User: What chemical problem does a nanobody face at this site on the MPT63-like domain-containing protein from Mycobacterium?

Target: MLATVAGAGCASVSDRPESSVIATTGIPVVTTAAPPTAQAEPLGATIQATIDSWAEGGQISGTAAYTVDNLRPITATNSYTEVTGTLYAVDVMVQAQTGVTTVHPWHFALRTANGTNLTPDLSAVDNGLPATDLPQGQKVSGPVAVDVPPGETIAEVVLTNGLGGTQLGRWIVG

Starting nanobody: DVQLVESGGGLVQPGGSLRLSCAASESISGINYLAWYRQGPGEQRELVAVISSTGIPDYADSVKGRFTISRDNAKNMVYLLMSNLRPEDTAVYYCNRALNGPWGQGTQVTVSS

Advisor: It must cover exposed aromatic and aliphatic side chains without leaving nearby polar groups stripped of water and unpartnered. Numbering each chain sequentially, binder Y33 lies against target H104, L122 and A131, and binder L47, V50 and A98 touch target W106. Every structure, gain, loss and tie here is computed, not measured.

User: What's the likely effect of Y33→R in CDR1?

Advisor: Likely a large loss in binding, with no reliable pose. Arginine probably cannot replace the flat ring that covers target H104, L122 and A131.

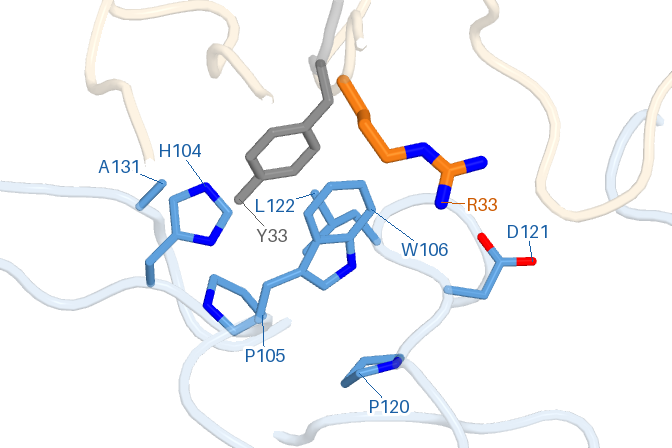
Y33→R beside target H104, L122 and A131, with the old side chain gray, the new orange and target residues blue. Only one of the repeated predictions is pictured each time, with dashes for its possible hydrogen bonds; a bond that most other predictions lack is treated as absent in the text.

User: Summarise the consequence of I56→T/D58→P/Y59→P in CDR2.

Advisor: Greatly reduced predicted binding, and no dependable pose. In the parent sequence, I56 touches target A131 and T132, D58 hydrogen-bonds to target H107, and Y59 meets target W54. Adjacent prolines may also distort the backbone.

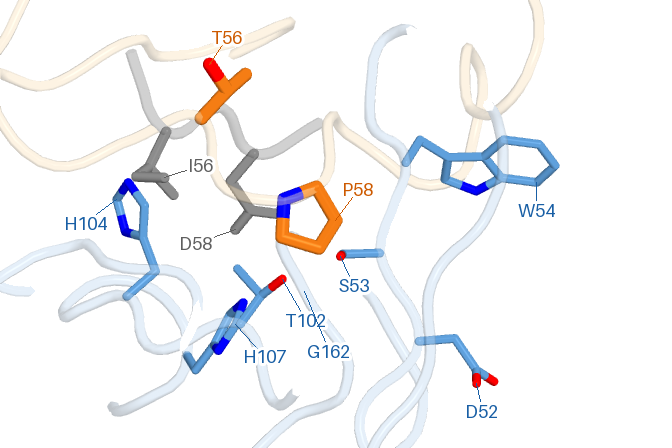
D58→P and I56→T overlaid on the earlier pose, near target T102, H104 and H107.

User: Is N32→K/Y33→L/S52→F favourable?

Advisor: No, it is predicted to be unfavourable, with an uncertain pose. Binder N32 has no stable contact and S52 only grazes target A131, so losing the Y33 ring is a plausible but unisolated cause.

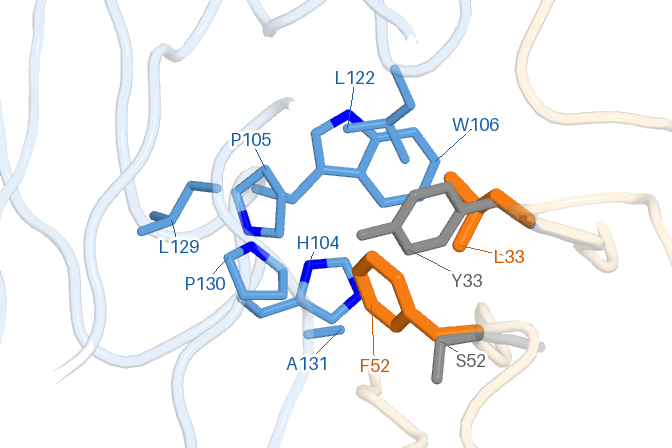
Y33→L and S52→F overlaid on the earlier pose, near target H104, L122 and A131.

User: What does L99→V in CDR3 do?

Advisor: Likely no real change, so the parent sequence stays. The pose shifts and the shorter valine makes no lasting contact, but leucine only brushes target S123, leaving little to lose.

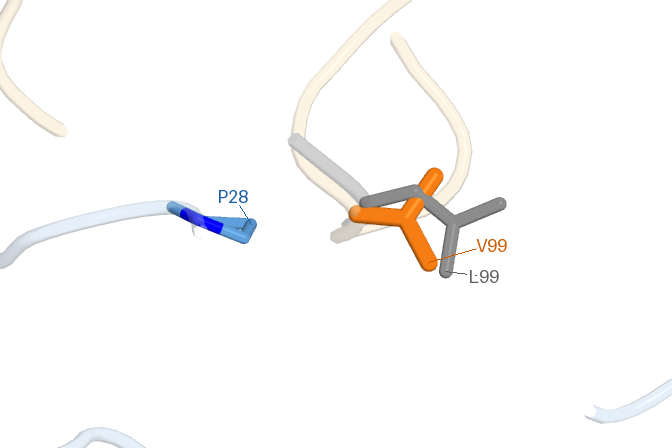
L99→V near target P28, with the old binder overlaid on the new pose.

User: Sum up Y33→D/S52→M/Y59→R.

Advisor: Much weaker predicted binding, without a trustworthy pose. Charges replace the rings facing target L122 and W54, and burying them is probably costly, though the changes cannot be separated.

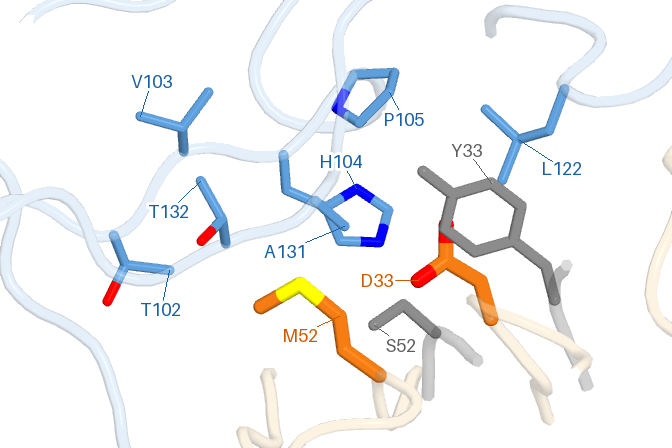
Y33→D and S52→M beside target H104, L122 and A131.

User: Does S52→G/D58→E/A98→P help?

Advisor: No, binding is predicted to fall, and the pose is unresolved. The longer glutamate may miss the aspartate's hydrogen bond to target H107, or proline may bend CDR3 beside target W106.

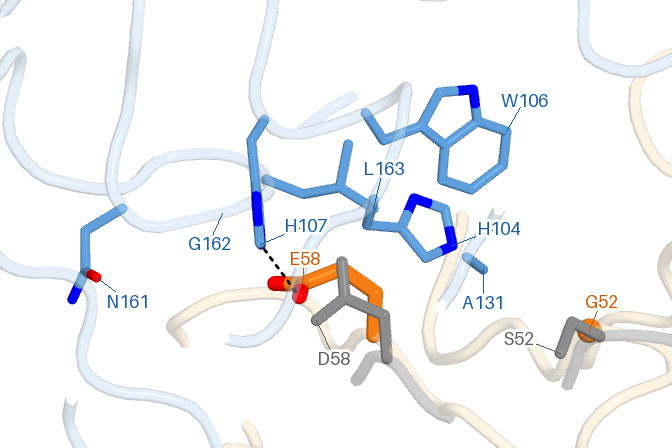
D58→E and S52→G near target H104, H107 and A131.

User: What should I expect from P57→I in CDR2?

Advisor: Likely a gain in binding, making this the parent sequence. Proline skims target W54, T102 and H104, and isoleucine only W54, so the benefit seems indirect. New hydrogen bonds join binder R97 to target Y80 and S123, and the backbones of binder A98 and target L122. Removing proline's constraint may let the nanobody settle differently.

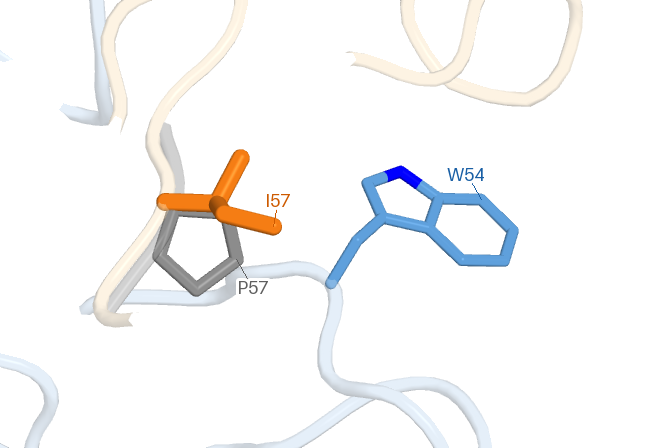
P57→I beside target W54.

User: What is the consequence of L99→W?

Advisor: Reduced predicted binding. Leucine now nestles against target Y80, T81, D121 and S123, whereas tryptophan keeps only Y80 and S123. The pose moves and binder R97 loses its bond to Y80, suggesting the ring fits this arrangement poorly.

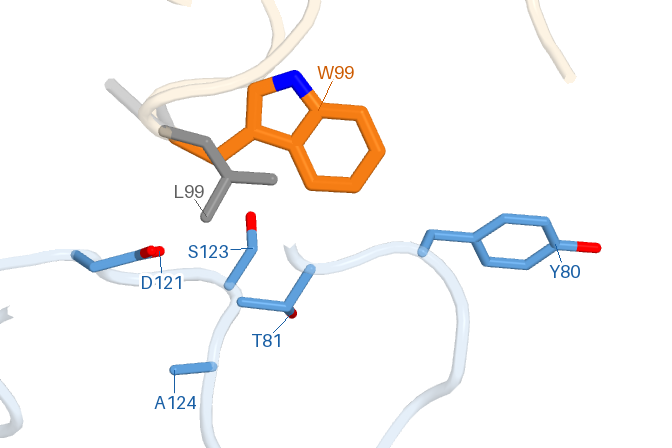
L99→W among target Y80, T81, D121 and S123.

User: Is G55→L/L99→W/N100→K beneficial?

Advisor: No, it is predicted to be unfavourable. Binder position 55 stays out of contact, and W99 retains only target D121. Position 100 trades a hydrogen bond to D121 for a salt bridge with target D147, and binder K64 gains a bond to target D52's backbone. Lost hydrogen bonds from binder Y33 and R97 may outweigh those gains.

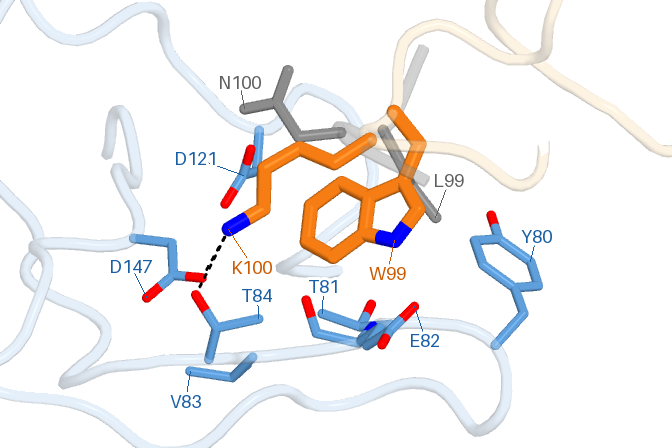
L99→W and N100→K near target Y80, D121 and D147.

User: What's the likely effect of I56→F/D58→T/Y59→K?

Advisor: Likely a large loss, with no settled pose. Phenylalanine may crowd target A131 and T132, threonine may not reach target H107, and lysine offers target W54 no ring.

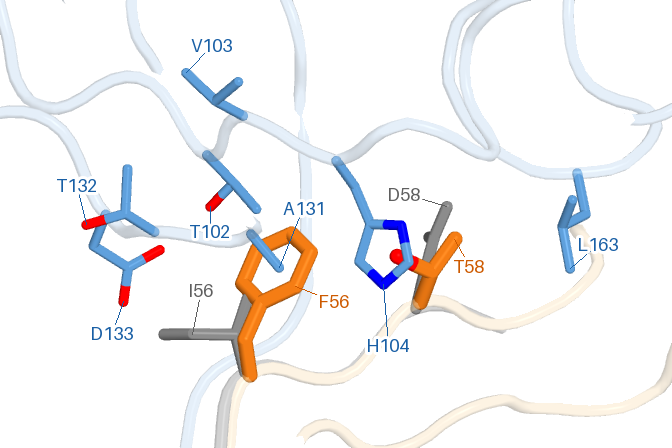
I56→F and D58→T overlaid on the earlier pose, near target H104, A131 and T132.

User: Summarise Y59→H/R97→Y/N100→F.

Advisor: Sharply reduced predicted binding, and the pose is unclear. The variant replaces side chains that hydrogen-bond to target Y80 and D121 and shrinks the ring beside target W54; any of these could matter.

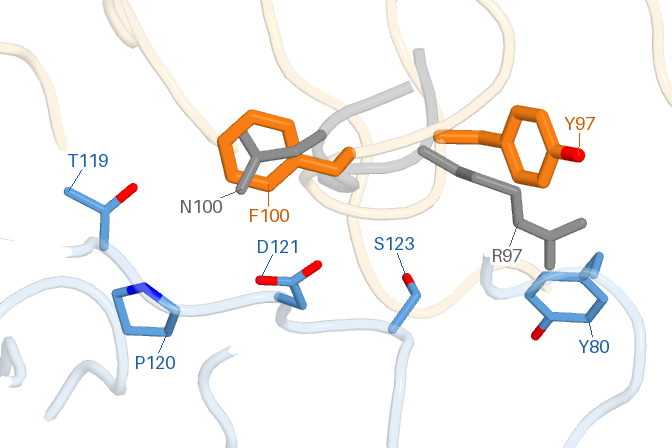
N100→F and R97→Y overlaid on the earlier pose, near target Y80, D121 and S123.

User: Is G30→K/D58→L/L99→W favourable?

Advisor: Yes, it is predicted to be favourable and becomes the parent sequence. Binder L58 gives up the hydrogen bond to target H107 but nestles among H104, W106, H107 and L163, a plausible hydrophobic gain, though not an isolated one. Binder K30 makes no stable contact, and W99 just skims target D121 and S123. As the pose shifts, binder Q44 reaches target I22, while V50 leaves H104 and R97 loses its bonds to the target.

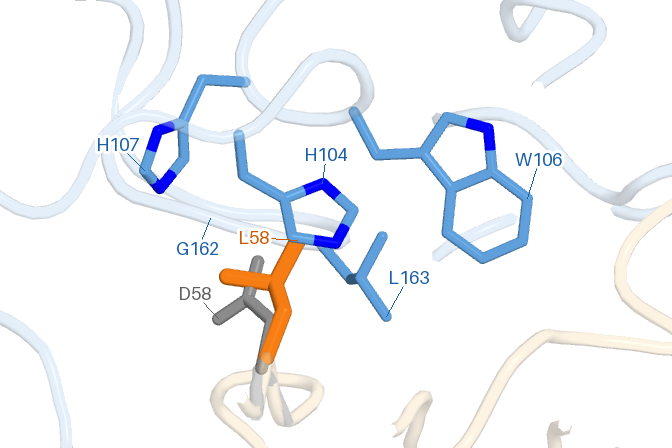
D58→L among target H104, W106, H107 and L163, with the old binder overlaid on the new pose.

User: What does Y33→N do?

Advisor: Likely a large loss, leaving no reliable pose. Tyrosine here covers target L122 and A131 and hydrogen-bonds to A131's backbone. Asparagine is probably too short and polar to do both.

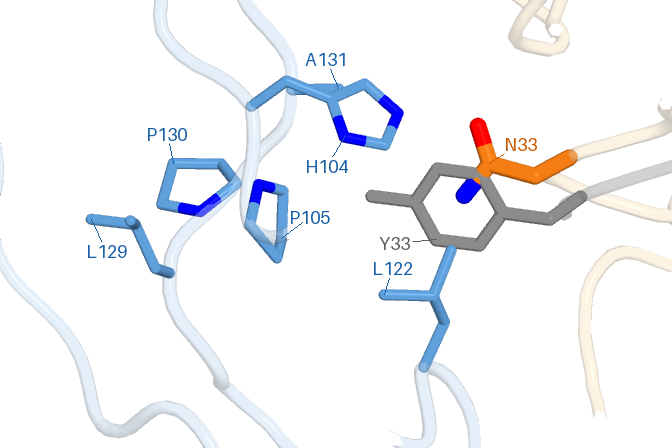
Y33→N beside target L122, P130 and A131.

User: Sum up I56→L.

Advisor: Greatly reduced predicted binding, with the pose in doubt. Isoleucine lies against target A131, T132 and D133. Leucine is similarly greasy but branches farther from the backbone, so shape probably matters.

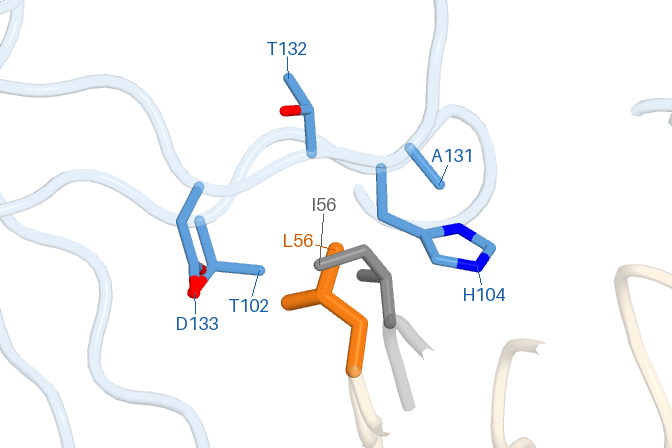
I56→L beside target A131, T132 and D133.

User: Does N32→K/A98→N/N100→K help?

Advisor: Yes, binding is predicted to improve, and this becomes the parent sequence. Position 100 exchanges contact with target G26 for a salt bridge with target D147 and a hydrogen bond to target E82's backbone. Binder K32 grazes target D126, position 98 leaves target W106, and Q44 leaves target I22 as the pose moves. Charge pairing may contribute, but the same bridge appears in an earlier losing variant, so context seems to count.

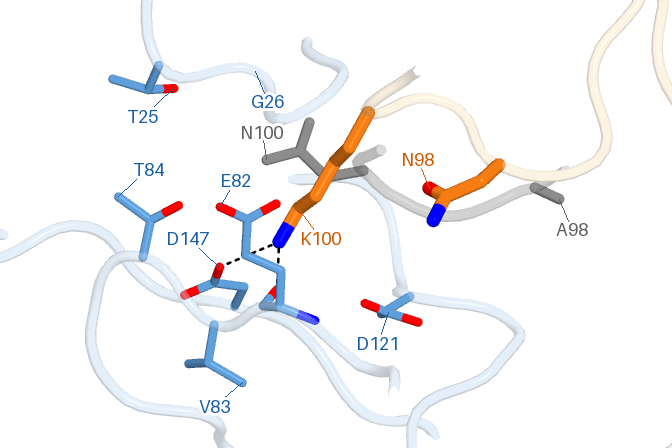
N100→K and A98→N near target G26, E82 and D147.

User: What should I expect from L58→D/W99→F/K100→G?

Advisor: Likely a large loss. Aspartate regains the hydrogen bond to target H107 but abandons W106 and L163. Position 99 moves from target P28 and D121 to W106, and glycine loses the links to target E82 and D147. Hydrophobic cover and charge pairing go together, so neither can be singled out.

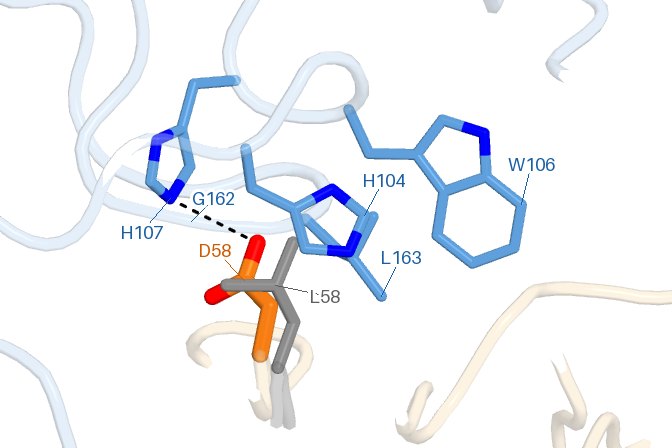
L58→D among target H104, W106, H107 and L163.

User: What is the consequence of I56→L in this parent sequence?

Advisor: Much weaker predicted binding again. The pose shifts, yet leucine keeps target A131, T132 and D133 and adds T102, so the contacts do not explain the loss.

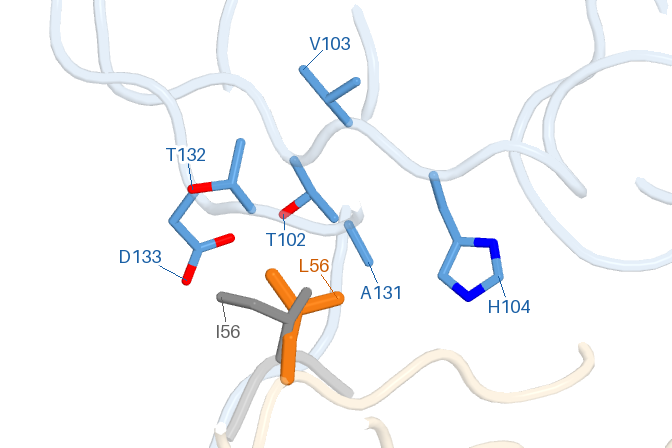
I56→L near target T102, A131, T132 and D133.

User: Is Y59→F favourable?

Advisor: It is predicted to be neutral, and tyrosine stays. Both rings rest on target W54, suggesting the hydroxyl adds little.

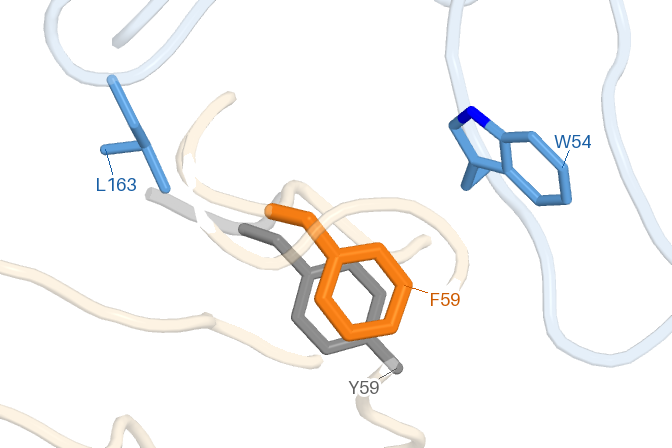
Y59→F beside target W54 and L163.

User: Which design comes out best?

Advisor: The one carrying G30→K/N32→K/P57→I/D58→L/A98→N/L99→W/N100→K. Its predicted binding is far better than the start's, with moderate confidence in the interface.

Final nanobody: DVQLVESGGGLVQPGGSLRLSCAASESISKIKYLAWYRQGPGEQRELVAVISSTGIILYADSVKGRFTISRDNAKNMVYLLMSNLRPEDTAVYYCNRNWKGPWGQGTQVTVSS

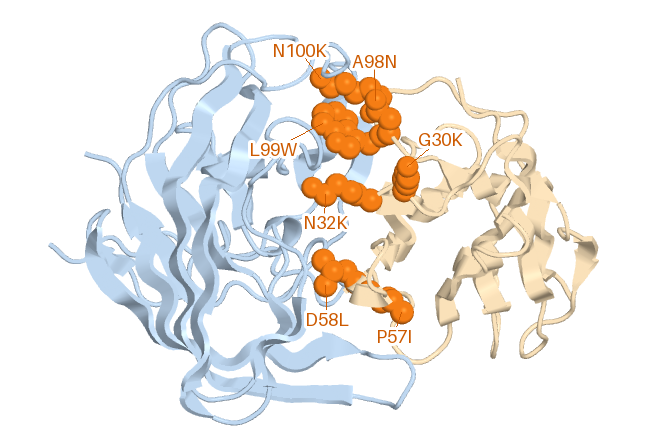
The whole final complex, target pale blue and binder pale orange, with changed side chains as orange spheres.

User: What does this target want from a binder?

Advisor: The predictions favour tyrosine at binder position 33 over target H104, L122 and A131, isoleucine at 56 against target A131 to D133, and tyrosine or phenylalanine at 59 on target W54. Isoleucine is preferred to proline at 57. With less certainty, since they arrive alongside other changes, they favour leucine at 58 in the target's H104, W106, H107 and L163 patch, and lysine at 100 facing target D147.

The framework also carries the modelled interface: binder L47 and V50 cover target W106, while Y37, R45 and W103 gather around target I22. The predictions argue against replacing Y33, against even a conservative swap at I56, and against assuming that bulk at 99 helps, since tryptophan alone there is unfavourable.